Interface changes in a minibinder against a Chloroflexota exonuclease domain-containing protein

The target was an exonuclease domain-containing protein from Chloroflexota, possibly a single domain of it. Its site spanned helices, strands and loops, including an arginine-rich loop.

Target sequence: MFQANISQQQVIDYGRRKFSQDPVYLDTETTGLELNDEIVEIAIIDKNGLVLIDSLIKPKQPIPDSAIAIHHISNEMVKDSPTFIEIWPQIQEFILDRPVGMYNAEFDVRLMKQSMNIYNQSINQKNVAFDVMKMFSDYRGLIDSRRKAMRRFRLEEAGRYFGIPIPNSHRAVDDTKLTRAVFHSIIGEPY

Starting binder, 63 residues: QEFYSYDNFGLPQETFEKLIAELRSMSREDRIAEAKELIREGYFTTDQSMELARLLQEWKAEQ

Structure prediction before any mutation:
Amino acid sequence: MFQANISQQQVIDYGRRKFSQDPVYLDTETTGLELNDEIVEIAIIDKNGLVLIDSLIKPKQPIPDSAIAIHHISNEMVKDSPTFIEIWPQIQEFILDRPVGMYNAEFDVRLMKQSMNIYNQSINQKNVAFDVMKMFSDYRGLIDSRRKAMRRFRLEEAGRYFGIPIPNSHRAVDDTKLTRAVFHSIIGEPY
Amino acid sequence: QEFYSYDNFGLPQETFEKLIAELRSMSREDRIAEAKELIREGYFTTDQSMELARLLQEWKAEQ
């Protein structure tokens, strides 16, 4: 389905509404991209930049070398960490009744569901996730003619566009801070 | 309603199908590498992402 063009002002107005609803921001690191992959790190920060969660997560399957090469989270680092099902109640408390900003939210939402499914549990509660990647895509207003969609940008590219000095380190807390900074830059809020 | 709710956007189905056909025309190694990049690019609905992830598993298992 072709995406409708949204003006830059409409993106800003949407974001200001989300900001007024006291959002949190969330990012994860994973074992990979596939149907049996799971979360190994999660961070949640509030709109003021306070870290609410910054946790490694012990997966059921070993972390493959290809994932370690990206985020530098080793199997040794997670061996005594909580499992996803153990930390889920804390996650749930912080996202309840709040907008949750994520960079490419489809991925993080899907991986959270997958990580619970490994323990034969499902996530019952509908979260209110909004996608900062799609907001930035429309904010930039460039067309990807091959995809017949608005061009998407990696988190690092969005950070560079606004001159944000926060690195895209592929660790959850830094990437969450960068996601927050990108969102705040779109809507004219300090970060 | 919610412009940027996480599952409101995806590729038109014809465009997605053409993308899959393009992947199938590549060597196994190139197809796998490209699919990994595409999954993270943010163009897909959950259903499209899951279909590509399923294909990726199948292609890796071919060898």

All structures and outcomes described here came from prediction, and none was measured in a laboratory.

Initially, the binder's N-terminal loop placed Y4 against target Y14, K134 and M135. Binder Y43 lay on the arginine-rich loop, and the second and third helices covered target L33 to L35. Each design was made from the best so far, called the template.

The first design, S5E with T46S, was favored by the calculation and became the template. The glutamate rested against target V128, while position 46 remained peripheral. Binder Y6 gained a backbone hydrogen bond to target A129, suggesting better pairing with that strand, although neither change was tested alone.

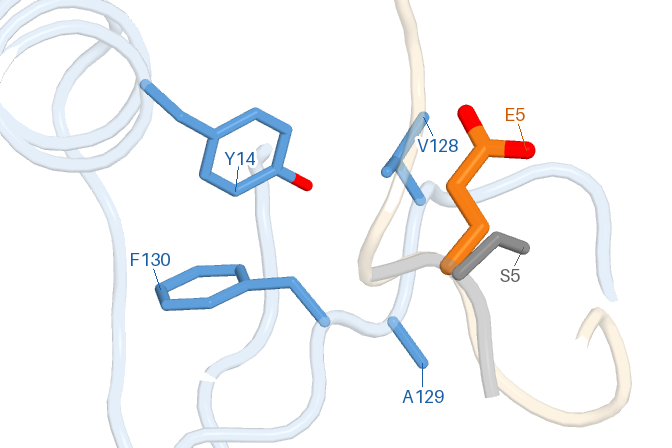
S5E is shown with the old side chain gray, the new one orange, and target Y14, V128, A129 and F130 blue. Only one of the repeated predictions is pictured each time, with dashes for its possible hydrogen bonds; the discussion ignores those that don't recur across predictions.

With E5L and A53F, computed binding went down sharply. The leucine lost the glutamate's contact with target V128, and binder E22 lost its salt bridge to target R146. The phenylalanine reached beyond target L35 to L33, E34 and R110, so broader contact there did not guarantee improvement.

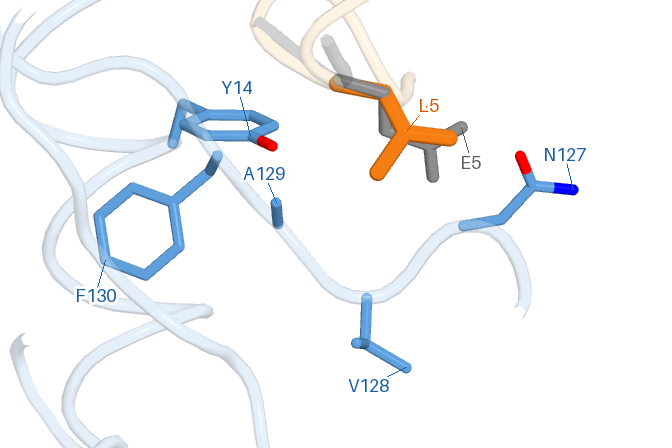
E5L is shown beside target Y14 and N127 to F130.

Y4Q with F44W was predicted to be very damaging. The tyrosine had nestled among target V11, Y14, K134 and M135 and hydrogen-bonded to D131 and D138. Glutamine kept no stable contact and the binder shifted, plausibly for want of an aromatic anchor. The tryptophan only grazed the target.

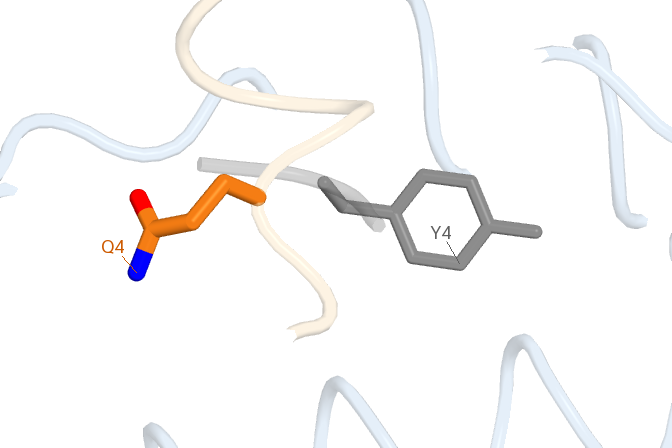
Y4Q is shown with the old binder laid onto the new pose.

The calculation disfavored Q1I with S49N. Position 1 lost its backbone hydrogen bond to target R17, and binder F3 left target I6. Since asparagine preserved the serine's hydrogen bond to target E106, a loosened N-terminus seemed the likelier cause.

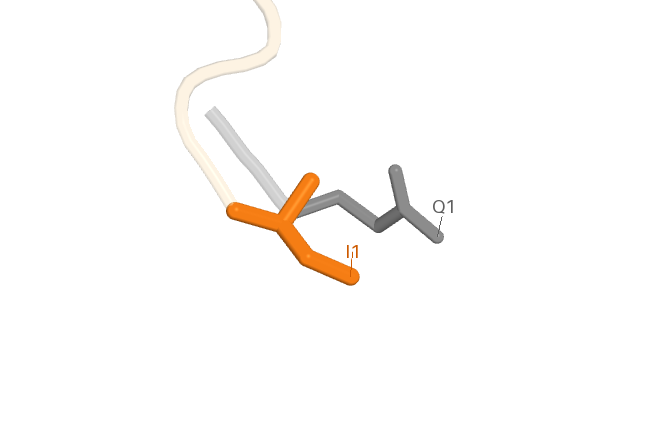
Q1I is shown with no target residue near enough to draw.

Combining E2D, Y4I, E37R and T45S sent computed binding far down. The changes removed the tyrosine ring and replaced glutamates that had paired with target R17 and R154. The binder could not be placed reliably, so no new contacts were available to explain the result.

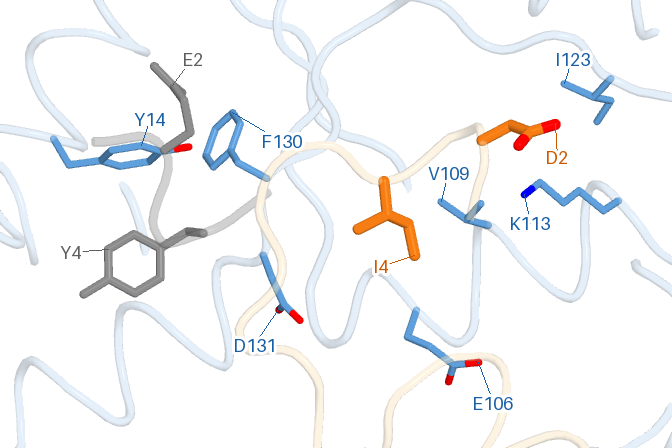
Y4I and E2D are laid onto the earlier pose, near target Y14, E106, K113 and D131.

The design bearing F3M, E5Q, I39H and Q57M was strongly disfavored by the calculation. Positions 3 and 5 disengaged, and binder Y4 lost its hold on target D131, K134 and M135. The histidine stayed on target L33 and M57 spread over target E34 to N36, apparently too little to offset the disturbed loop.

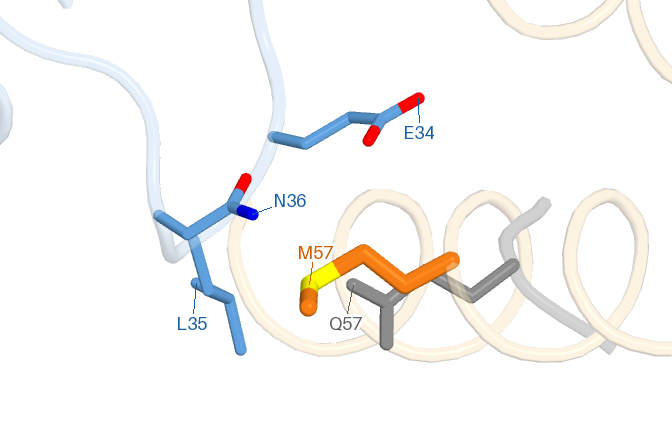
Q57M is shown beside target E34, L35 and N36.

Y4I, D7G, F9E and S49T together were predicted to be advantageous, and all entered the template. The pose shifted, putting isoleucine against target A105, E106 and V109, a helix surface suited to a compact hydrophobic group. Binder F3 replaced Y6 as the backbone partner of target A129, indicating that the loop had slid along the strand, and binder E5 hydrogen-bonded to target Y14. E9 met target F2, and T49 met target E106 and R110. Glycine's flexibility may have permitted the slide, which would explain why Y4I fared differently in this company.

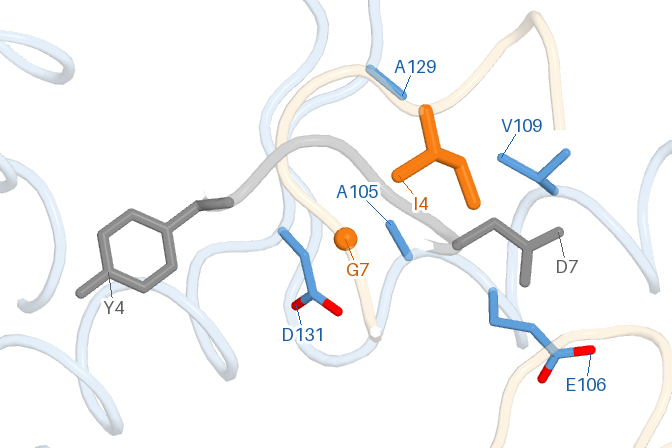
Y4I and D7G are shown near target A105, E106, V109, A129 and D131, with the old binder laid onto the new pose.

Q1N, I4L, E41D and K60Y lowered computed binding. Leucine lost the isoleucine's contacts with target A105 and V109, suggesting that side-chain branching mattered. Position 41 switched its salt bridge from target R147 to R154, and position 60 traded a salt bridge with target E34 for a hydrogen bond and packing.

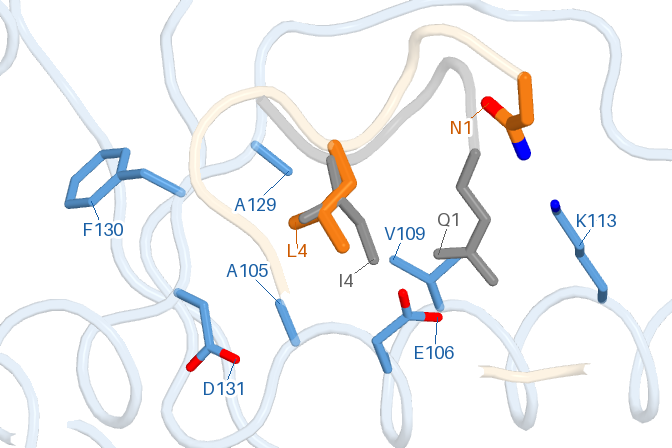
I4L and Q1N are shown near target A105, E106, V109, K113 and A129.

The pair F3W and A53L was favored by the calculation and carried forward. Phenylalanine had lain against target V109 and K126. The larger tryptophan reached a hydrophobic cluster of target I95, M102, V109 and M112 and hydrogen-bonded to the Q125 backbone, as a phenyl ring cannot. Leucine extended the alanine's contact with target L35 to L33, E34 and R110. Either change could have helped by burying more nonpolar surface.

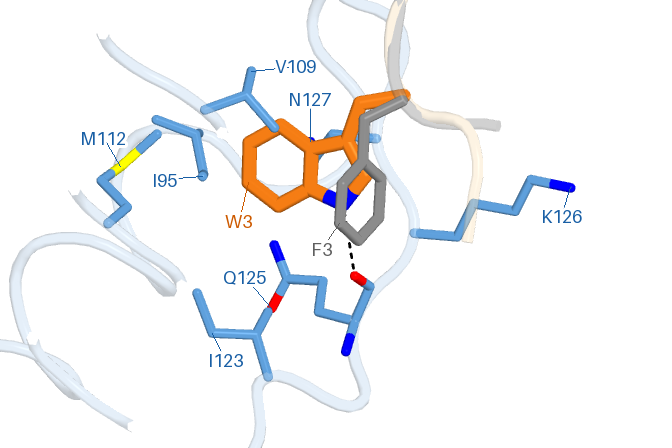
F3W is shown among target I95, V109, M112, Q125 and N127.

Y6M, G7A, E41F and Y43F were predicted to be damaging. In the template, Y6 occupied the site once held by binder Y4, hydrogen-bonding to target D131 and D138, whereas methionine retained only target Y14. Without its hydroxyl, position 43 lost hydrogen bonds to target D144 and R152, and F41 could not form the salt bridge to target R147.

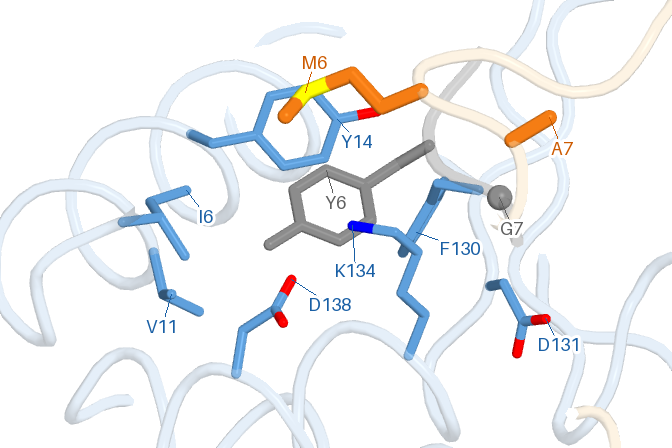
Y6M and G7A are shown near target Y14, F130, D131, K134 and D138.

Computed binding fell with E2Q, I4R, E9D and L56S. Arginine gave up the isoleucine's seat on target A105, E106 and V109, probably being too long and polar for it. The neighboring binder residues W3 and E5 lost hydrogen bonds to target A129 and Y14, respectively, although Q2 gained one to target I123.

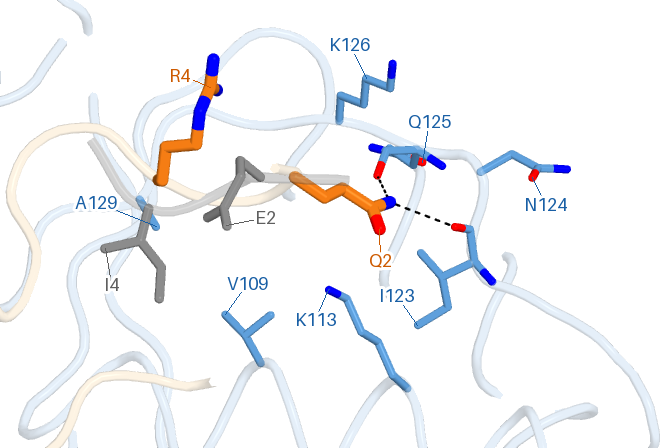
I4R and E2Q are shown near target V109, K113, I123 and A129.

E9L with K36Y was disfavored by the calculation. Tyrosine still lay on target L33 and E34, but a hydrogen bond replaced the lysine's salt bridge, suggesting that this acidic spot preferred a positive partner. Position 9 stayed marginal, though binder N8 lost its hydrogen bond to target R152.

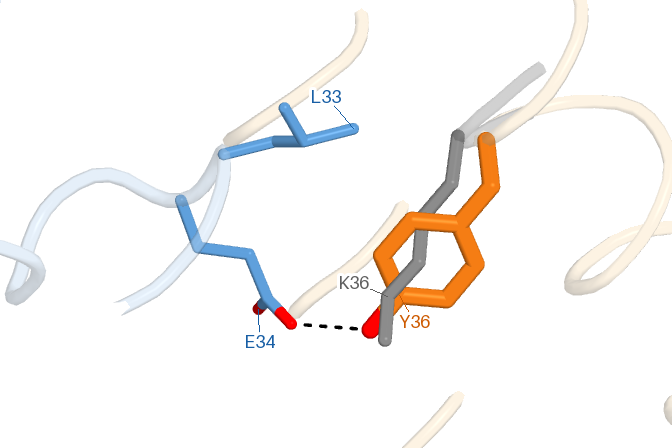
K36Y is shown beside target L33 and E34.

After G7W, T15E, E41D and K60N, computed binding went down. The new acids added salt bridges to target K148 and R154, while asparagine forfeited the one to target E34. Tryptophan reached target I6, but binder Y6 lost its backbone bond to target D131, perhaps because the loop needed glycine's freedom.

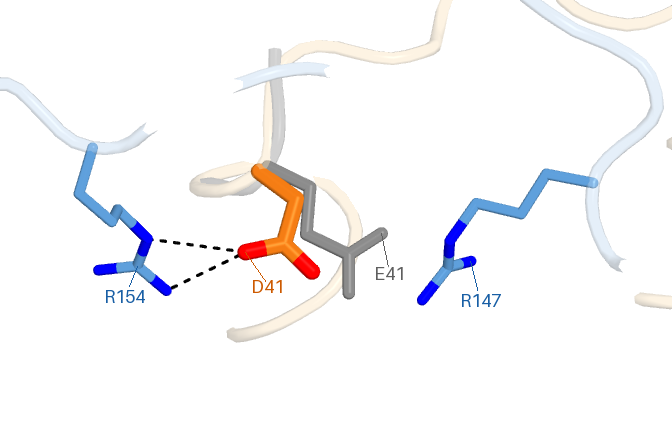
E41D is shown with target R147 and R154.

Q1D and E2D were predicted to be tolerated, with no clear gain, so the template stood. D1 formed a backbone hydrogen bond to target K113, D2 only brushed target K126, and binder W3 exchanged target M102 for I123. The chain's tip appeared to contribute little.

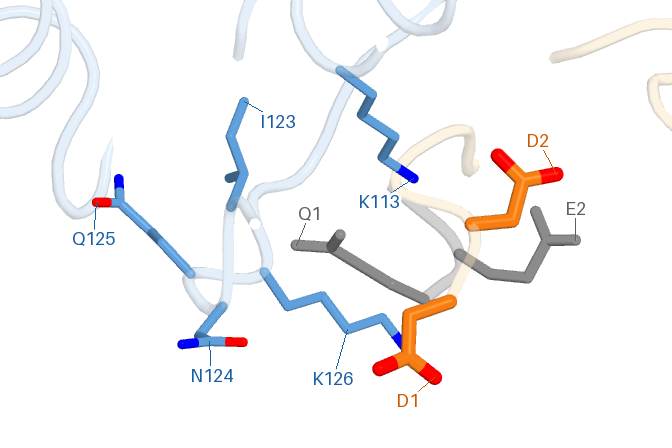
Q1D and E2D are shown near target K113 and I123 to K126.

K18R with Y43W left computed binding essentially unchanged and was not retained. Tryptophan still lay against target R147, A149 and R152, though the tyrosine's hydrogen bonds and binder E41's salt bridge disappeared. Its broader ring may have compensated against the arginines. R18 hardly reached the target.

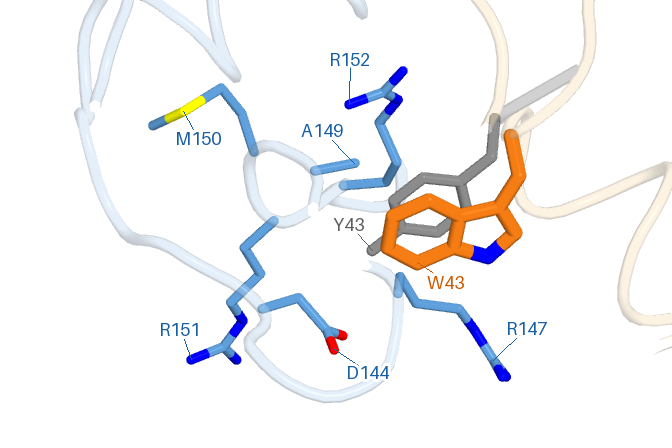
Y43W is shown among target D144, R147, A149 and R152.

Q1S, E2D, G42N and L53I were predicted to be severely damaging. Isoleucine lost the leucine's reach to target L33 and R110, and binder T15 left target R147. Positions 1 and 2 gained polar contacts with target K113, and N42 met target N104, D131 and M133, but a side chain in place of glycine may have strained that binder loop.

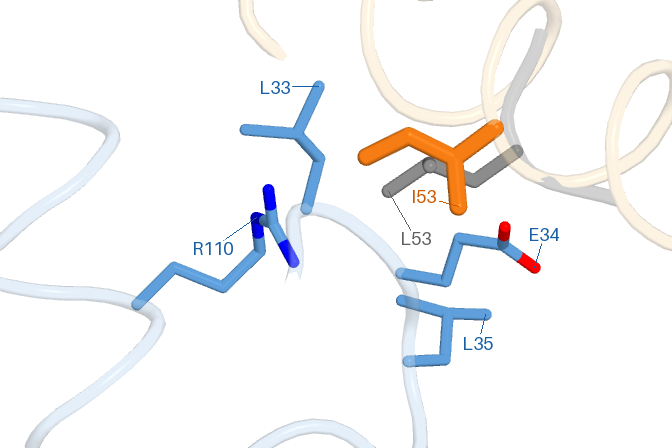
L53I is shown beside target L33, E34, L35 and R110.

The best design overall was the template completed by F3W and A53L, which also carried Y4I, S5E, D7G, F9E, T46S and S49T. The calculation favored it greatly over the start, and its interface was predicted with confidence.

Final sequence: QEWIEYGNEGLPQETFEKLIAELRSMSREDRIAEAKELIREGYFTSDQTMELLRLLQEWKAEQ

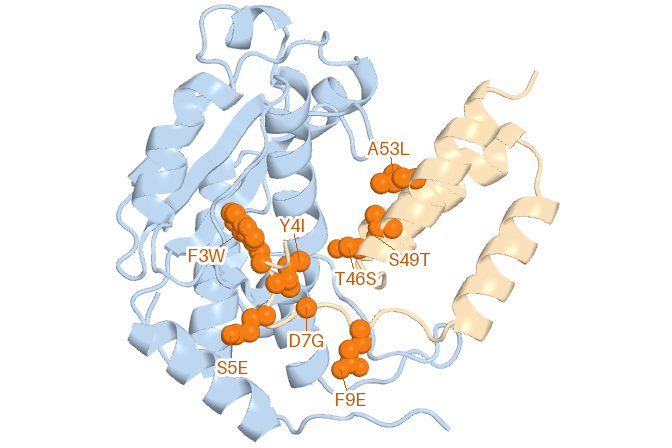
The final complex is shown with the target pale blue, the binder pale orange, and side chains differing from the start as orange spheres.

Against this target, the predictions favored a binder loop whose backbone paired with target A129 and D131. Along it, they preferred tryptophan at position 3 for the hydrophobic cluster, isoleucine at 4 for the helix surface, glutamate at 5 for target Y14 and K18, and tyrosine at 6 for target Y14, M135 and D138. Elsewhere they favored tyrosine or tryptophan at 43 against the arginine-rich loop, leucine at 53 over target L33 to L35, and lysines at 36 and 60 beside target E34.

Because changes came in groups, these preferences remained inferences. The predictions argued against leaving the tyrosine site empty, replacing the binder's glycines at 7 and 42, or removing positive charge near target E34. Added contacts elsewhere generally failed to help when the N-terminal loop lost its hold.